# A minibinder against a TraB/GumN family protein

The target is a TraB/GumN family protein from Oxalobacteraceae.

Target sequence: MRRYVVFIFTALLSLYTASAYADKISTPSAIVQKHAVPQRGTLYRATYGSNVSYLFGTIHVGQTAFYPLEPQVTRALSDAKKLVIEVDIRDTEAMRLAILRHGIYPDGQTINRHLSADGSAQLRQALQRAGIPFDSIARMKPWMVANLLLIQEMARHGFPTEQGIEKYFISLAQEQNKPIQELETADYQLSLFDSMTDAEQEEYLKENLAELANGDAMKKALALIAAWQNADAQALENSLLEMQKGETASDRFLQHVLLDQRNPNMANKVEALLKSDKTSFVAVGALHLLGDQGVPSLLQKRGYEVKRIY

Starting binder: MKLKEFLKDINAKDESKFASFVFIYYLLGASIDEVIEELEEILESGEMVEATKYALKVYKEYKKANE

Predicted complex (target, then binder):
């Protein structure tokens, strides 16, 4: 059984929609919130003396109906000095340069020179079914093609990146004239995908193409989105457990590279914020907060009081 | 970010690389109509003319195939 929800949790998704961004992301109504707003995502509270850090688990896609988020989340952001997120997706130049460095082949090379005949044939078949001209992706690395095809399919199912949770928080921070601090860089995040060898990138691509073709990609993605949408703690944990059971190259890359390698440094930065700020608000992809290697568990092992609110 | 700025520093003689960047821009959330409109603006500026004409042809065909 294969999983590849890895791209849902990267910041690559946000660069292109500045003008559409303001129209498509719900702003909180300043006028009236008269109905109970459902809990969505997952929320943790870490404590150090009188200082608190709120850790909120995001997804990088969404729908207008998700917003606004419930008051514990919006109050935690409002009380914090700054919004802390994985990357500041407003820095479109940093993302463009990261794409040039890590997502695009140099010097006229094409993806065909980096795929086996079987890999090339599967790619051409997927592009033909999607109506995508080969020339449109010919200069992209295989990991980039795989991730962008998943983004396209998510949008087709009504979950565009323009409605992602990070964009909601950025809109709130901008309305409040609140600075934004990033935990990582676009260059670093994309470098993780580019660390895969040609053979690993081909396997990553083929796994993603197969899962897109048979519908399993979207079945798994929709299950994760539903778990997040309903703040279903058990379903979120089950999604992590299923990822950890997977034995594909994509499953190992997600677990080891995109979670286990990144979580300790995120925990270090959250710990520094917890010590320095009366209230801090940190938003990261939900999978970073789950399990015994998640950021909340790492903080708890370091001796901080950590409570899962939902 | 506008498409023209997203394409800065792309060698316009490398039409395949230009087309790939336009496609990244589209897949990151621009509509087909927005991409076509912005390509037409770039064409009117007189810069990157051959690459822009090529990309316009591709995107107008893509739009028809997806309607």
């Amino acid at each position: 059984m294969r999983r590849y929800v890895v791209f849902i949790f990267t910041a690559l998704l946000s660069l292109y929609t500045a003008s559409a961004y303001a129209d498509k992301i719900s702003t909180p109504s300043a006028i009236v919130q008269k109905h109970a707003v459902p809990q969505r995502g997952t929320l943790y509270r870490a404590t150090y003396g009188s200082n608190v850090s709120y850790l909120f688990g995001t997804i990088h896609v969404g729908q207008t109906a998700f917003y606004p988020l419930e008051p514990q989340v919006t109050r935690a952001l409002s009380d914090a000095k700054k919004l802390v997120i994985e990357v500041d997706i407003r820095d479109t130049e940093a993302m463009r340069l990261a794409i040039l460095r890590h997502g695009i082949y140099p010097d006229g090379q094409t993806i065909n020179r980096h795929l086996s005949a079987d890999g090339s044939a599967q790619l051409r078949q997927a592009l033909q079914r999607a109506g995508i001209p080969f020339d449109s992706i010919a200069r992209m690395k295989p990991w980039m093609v795989a991730n962008l095809l998943l983004i396209q399919e998510m949008a087709r199912h009504g979950f565009p990146t323009e409605q992602g949770i990070e964009k909601y928080f950025i809109s709130l921070a901008q309305e409040q004239n609140k600075p934004i601090q990033e935990l990582e860089t676009a260059d670093y995040q994309l470098s993780l995908f580019d660390s895969m060898t040609d053979a690993e990138q081909e396997e990553y691509l083929k796994e993603n193409l197969a899962e897109l073709a048979n519908g399993d990609a979207m079945k798994k993605a929709l299950a994760l989105i539903a778990a997040w949408q309903n703040a279903d703690a058990q379903a979120l944990e089950n999604s992590l457990l299923e990822m950890q059971k997977g034995e594909t190259a994509s499953d190992r890359f997600l677990q080891h590279v995109l979670l286990d390698q990144r979580n300790p440094n995120m925990a270090n930065k959250v710990e520094a914020l917890l010590k320095s700020d009366k209230t801090s608000f940190v938003a990261v992809g939900a999978l970073h907060l789950l399990g015994d290697q998640g950021v909340p568990s790492l903080l708890q092992k370091r001796g901080y009081e950590v409570k899962r609110i939902y | 970010m506008k498409l023209k700025e997203f394409l800065k520093d792309i060698n316009a003689k490398d039409e395949s690389k230009f087309a790939s960047f336009v496609f990244i821009y589209y897949l990151l959330g621009a509509s087909i109509d927005e991409v076509i409109e912005e390509l037409e603006e770039i064409l009117e500026s007189g810069e990157m003319v051959e690459a822009t004409k090529y990309a316009l042809k591709v995107y107008k065909e893509y739009k028809k195939a997806n309607e």

All structures and binding effects here were computed, and none were measured.

## Helices 1 and 2 and the loop between them

The first candidate carried E5Q, which modeling suggested loosened binding relative to the starting design, the initial template. Binder Glu5 had only grazed target Arg96, and the variant had no reliable pose. Losing a negative charge near that arginine may have mattered, but so faint a contact explained little.

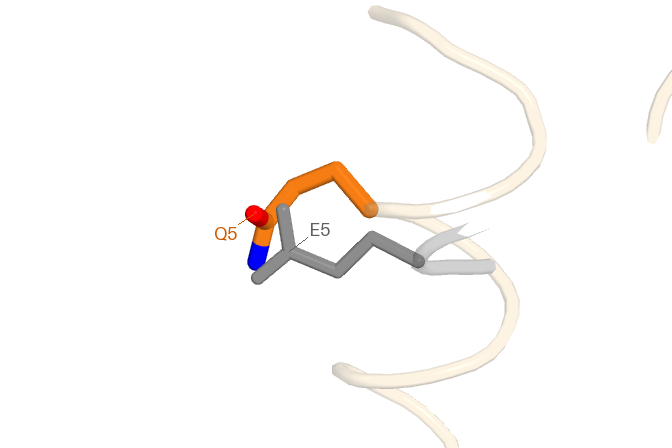
E5Q overlaid on the template's pose, with the old side chain gray, the new one orange and no target residue (blue in close-ups) near enough to draw. These views use one predicted model apiece and draw its polar contacts as dashes; the text goes by what most predictions agree on, which may be fewer bonds.

E5D with S20Q was expected to lower affinity. Asp5 kept the charge, while Gln20 replaced a small helix 2 serine that had hydrogen-bonded to the target backbone at Asp135, Ser136 and Arg139. The complex could not be placed with confidence, and neither mutation could be blamed alone.

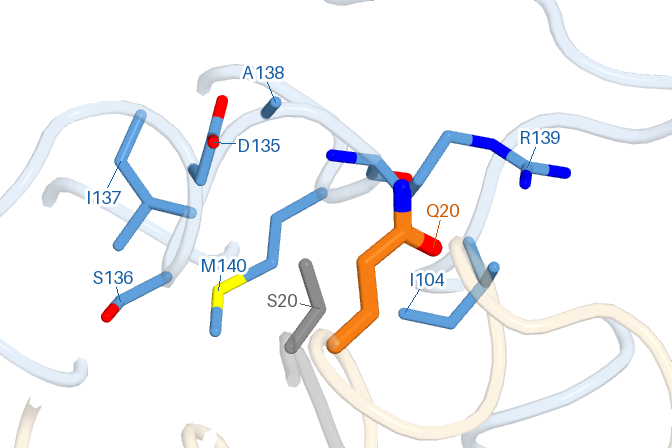
S20Q overlaid on the template's pose beside target Ile104 and Asp135 through Met140.

The F6Y/L28W variant was predicted to be strongly affinity-reducing. Binder Phe6 had rested against target Arg96, and binder Leu28 against target Leu13. Both replacements added bulk, so crowding was plausible, but there was no dependable pose to check.

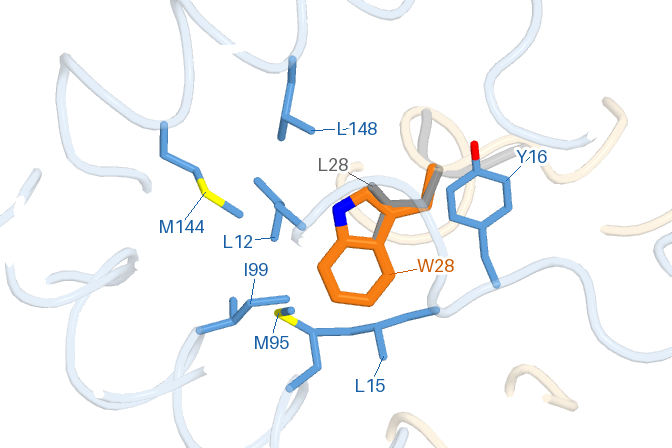
L28W overlaid on the template's pose, with target residues including Leu12, Leu15, Ile99 and Met144.

Predicted affinity following S20Q and Y26T decreased. Gln20 hydrogen-bonded to the target backbone at Ala138, Arg139 and Met140, giving up the serine's bonds to Asp135 and Ser136. Thr26 lost the tyrosine's faint touch on target Gln152, and binder Lys17 and Phe23 came off target Arg139 and Met140, respectively. Glutamine may have been too long here, though it was never tested alone.

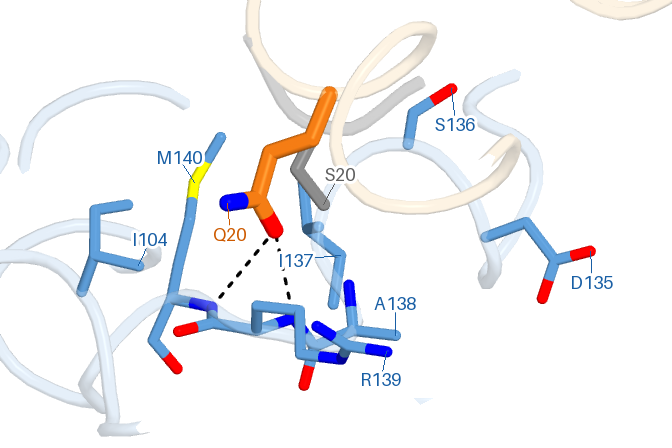
S20Q with target Ile104 and Asp135 through Met140.

With D9L introduced, computed affinity fell sharply. Asp9, in the binder's loop, had formed a salt bridge with target Arg96, which leucine cannot do. No trustworthy pose emerged, suggesting that this charge pair helped position the starting design, which remained the template.

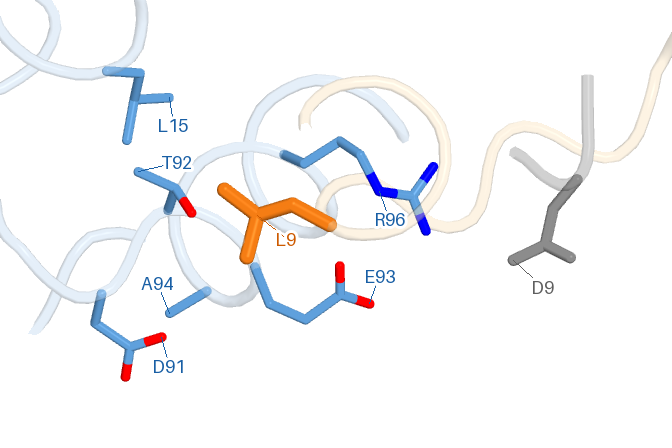
D9L overlaid on the template's pose near target Thr92, Glu93 and Arg96.

## Helix 2 and the surface around target Arg139

The modeled complex suggested that S16L tightened binding. Binder Ser16 had hardly reached target Asp135 and Arg139, whereas Leu16 packed against both and against Ala138. Even charged residues have nonpolar carbons, and the larger leucine probably gained by covering them. Binder Ser20 lost its bond to target Asp135, but helix 4 picked up contacts with target Gly131, Pro133 and Ser136. This candidate became the template.

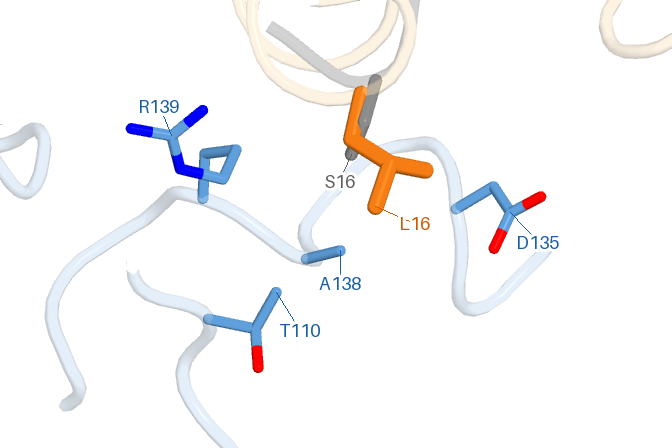
S16L with target Thr110, Asp135, Ala138 and Arg139.

Adding S20N and L27I was expected to raise affinity. Asn20 kept the serine's hydrogen bonds to the target backbone at Ser136 and Arg139 and added others at Asp135, Ala138 and Met140. Its amide, on a shorter arm than glutamine's, seemed well matched to this stretch.

Ile27 held leucine's contact with target Leu148 and also reached Ile151 and Gln152, perhaps through its different branching. Some contacts elsewhere lapsed, including binder Phe23 against target Met140. Both mutations were carried forward, with the credit undivided.

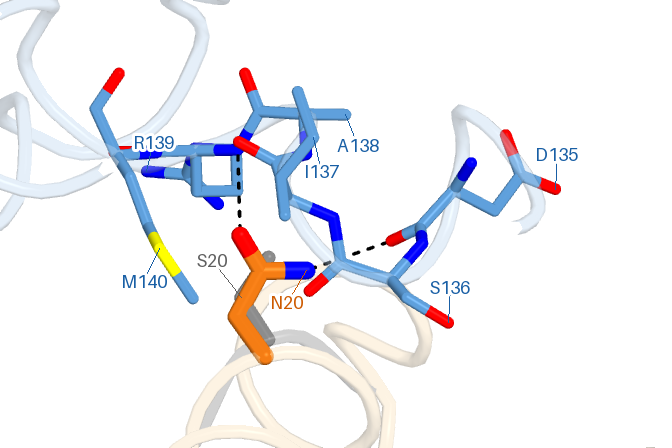
S20N with target Asp135 through Met140.

## The N-terminal segment and helices 2 and 4

F6M was predicted to be an affinity-reducing change. The ring of binder Phe6 had lain against target Arg96, but methionine scarcely made contact and the pose shifted. A slender, flexible chain probably gave the arginine a poorer surface to rest on.

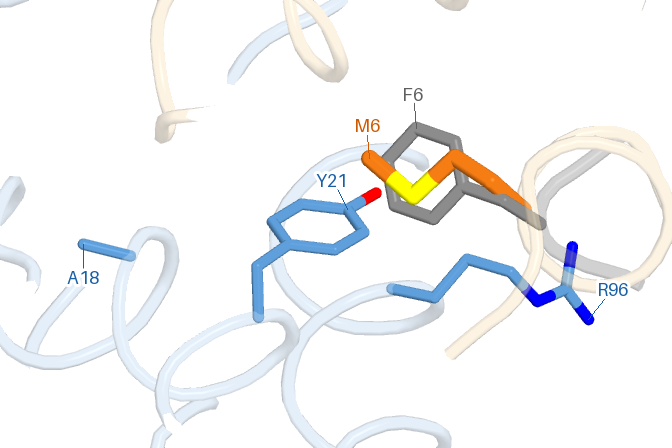
F6M with target Ala18, Tyr21 and Arg96.

Modeled affinity following K57R and E61K was roughly maintained. Neither helix 4 position touched the target consistently before or after, which likely explained why even a charge reversal passed unnoticed. The template stayed as it was.

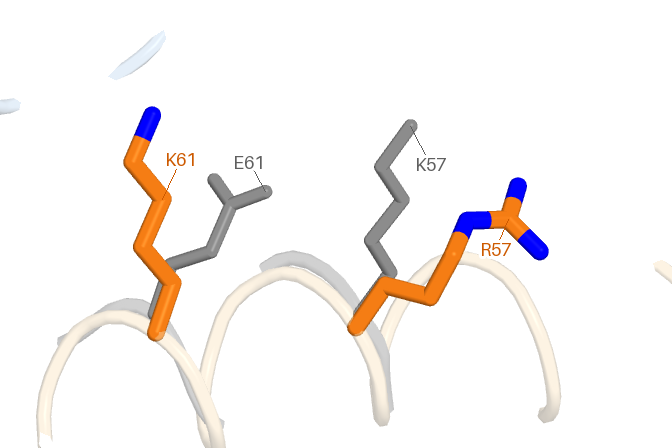
K57R and E61K, with no target residue near enough to draw.

With D14S and L28Y introduced, predicted affinity fell steeply. Binder Asp14 had formed a salt bridge with target Arg139, despite lying near the like charge of target Asp107, and Ser14 made no lasting contact. The binder adopted a different pose, with Tyr28 against target Ser136 where Leu28 had met target Leu13. The lost charge, the bulkier ring or both could have been responsible.

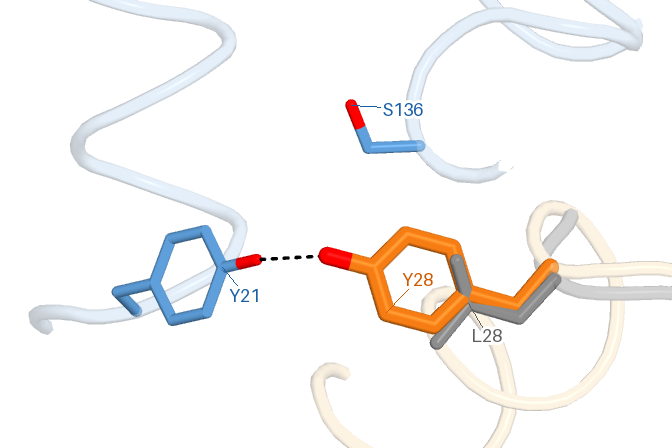
L28Y with target Tyr21 and Ser136, the old binder overlaid on the new pose.

The model suggested that M1H greatly loosened binding. The binder's N-terminal methionine had packed against target Thr92, while histidine found no stable partner and the binder docked differently. A flexible, nonpolar chain may have suited this spot better than a polar ring, although the effect was large for so modest a contact.

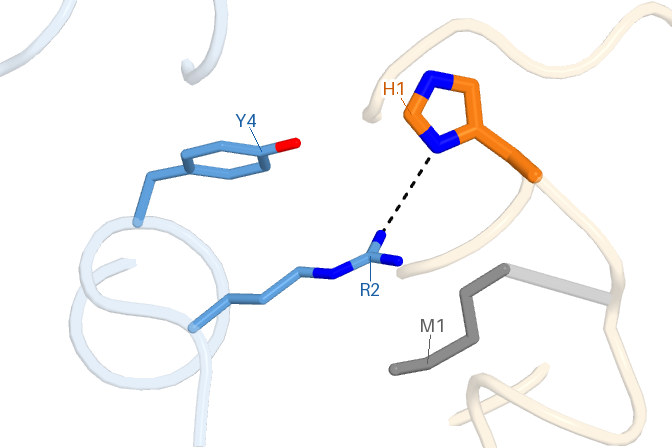
M1H with target Arg2 and Tyr4, the old binder overlaid on the new pose.

## Helix 4 and the binder's loop

Y54F with V58I was expected to leave affinity essentially intact. Phe54 still packed against target Asp135 without the tyrosine's hydrogen bond, Ile58 sat on target Pro133 as valine had, and binder Phe23 regained target Met140. The hydroxyl therefore looked dispensable, unless the other changes offset its loss. Neither mutation was kept.

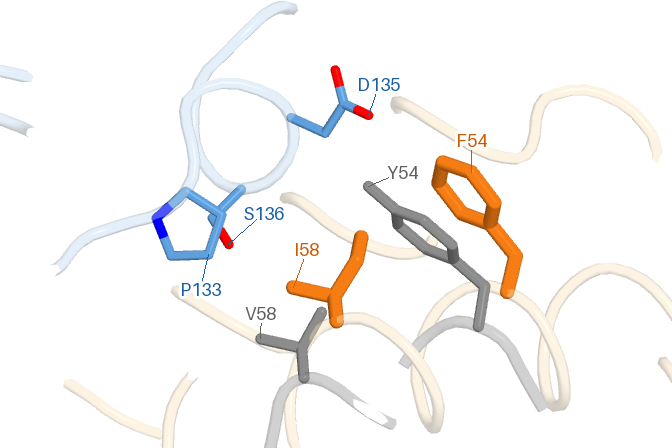
Y54F and V58I with target Pro133, Asp135 and Ser136.

K57R alone was predicted to be affinity-neutral and was not adopted. Arginine preserved the charge and, like lysine, had no persistent contact with the target.

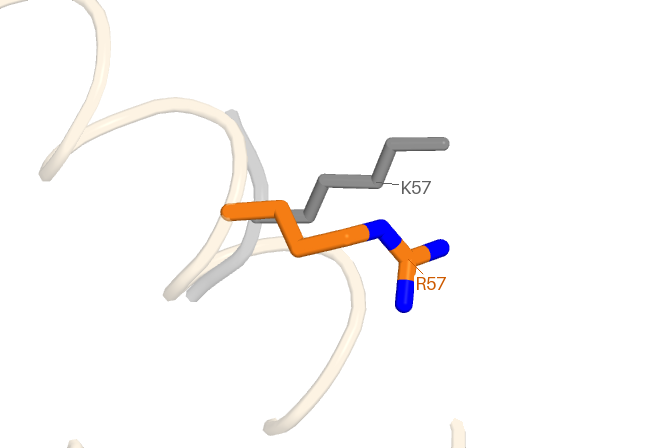
K57R, with no target residue within drawing distance.

Computed affinity following N11D and Y59M increased. Neither the loop position nor the helix 4 position engaged the target steadily, before or after, so any effect was presumably indirect. Binder Leu28 gained a backbone hydrogen bond to target Thr17, and binder Val58 and Ala65 settled against target Ser136 and Gly131, respectively.

Meanwhile, binder Asp14 escaped the like charge of target Asp107, binder Lys17 lost its salt bridge to that residue, and binder Asn20 lost its bond to target Met140. The contacts did not show which mutation helped, and both entered the template.

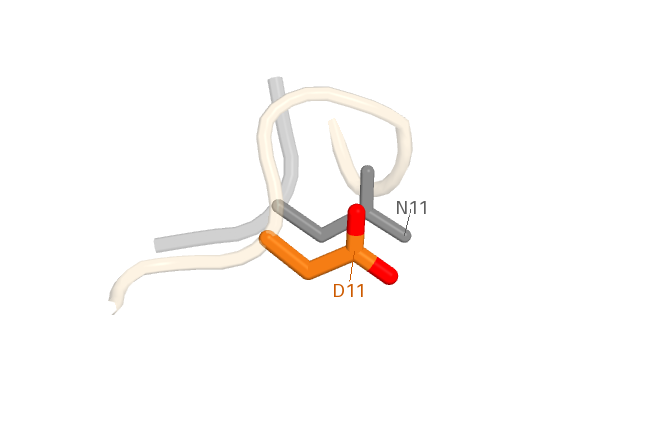
N11D, with no target residue close enough to show.

## The contacts with target Arg96 and Asp135

With F6R and Y54R introduced, modeled affinity dropped heavily. Arg6 lost the phenylalanine's packing on target Arg96, plausibly through charge repulsion. Arg54 might have paired with target Asp135, but in the shifted pose it left that residue and only brushed target Glu93. Binder Met1 also lost target Thr92, and binder Lys8 lost its salt bridge to target Glu93 and backbone bond to Arg96. The two mutations' effects could not be separated.

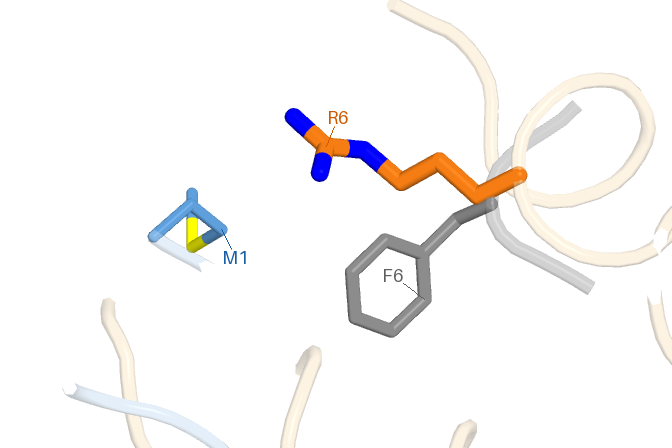
F6R with target Met1, the old binder overlaid on the new pose.

The modeled complex suggested that E5D with F6L left binding about the same. Asp5 grazed target Arg96 as glutamate had, and Leu6 packed against both Arg96 and target Leu15. Binder Tyr62 gained target Gly131, while binder Lys8 lost its bridge to target Glu93 and binder Leu28 its bond to target Thr17. A branched hydrophobe could apparently stand in for the ring, at least alongside Asp5. The template was unchanged.

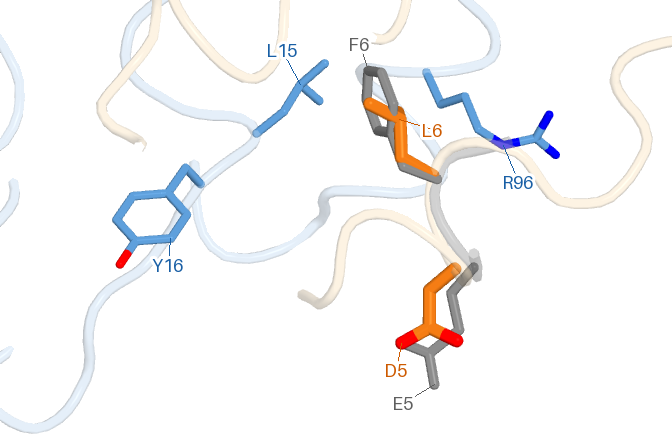
E5D and F6L with target Leu15, Tyr16 and Arg96.

## What the predictions favor

The best design carried N11D, S16L, S20N, L27I and Y59M. It had a confidently modeled interface and was predicted to bind far better than the start.

Final binder: MKLKEFLKDIDAKDELKFANFVFIYYILGASIDEVIEELEEILESGEMVEATKYALKVMKEYKKANE

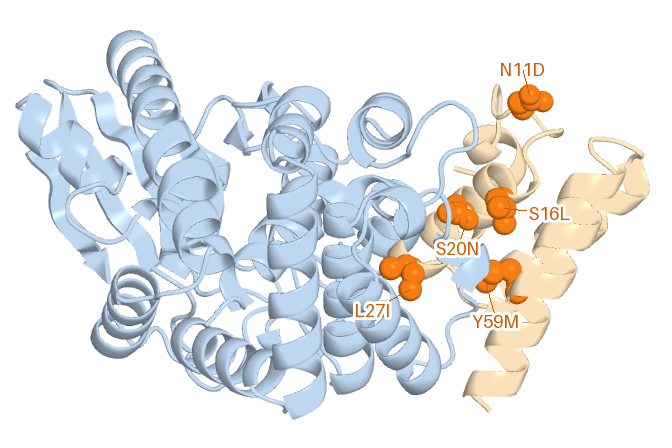
The final complex, with the target pale blue, the binder pale orange and the side chains that differ from the start as orange spheres.

The predictions favored an interface centered on binder helix 2, with leucine at 16 against target Ala138 and Arg139 and, as a pair, asparagine at 20 for backbone hydrogen bonds and isoleucine at 27 beside target Leu148. Binder Phe21, Phe23 and Ile24, never mutated, covered hydrophobic target residues including Ile99, Leu100, Ile132 and Met140. Helix 4 accepted tyrosine or phenylalanine at 54 and valine or isoleucine at 58, while 57 and 61 tolerated the swaps tried. Asp11 and Met59 helped together without direct contact.

Near the N-terminus, the models preferred methionine at 1 and phenylalanine or leucine at 6. Binder Asp14 paired with target Arg139 and looked worth keeping, as did Asp9, although its bridge to target Arg96 was absent from the final model.

The predictions argued against histidine at 1, glutamine at 5, methionine at 6 and leucine at 9. Glutamine at 20, large aromatics at 28, serine at 14, threonine at 26, tyrosine at 6 and arginine at 6 or 54 also looked unfavorable, though each was tested only alongside another mutation.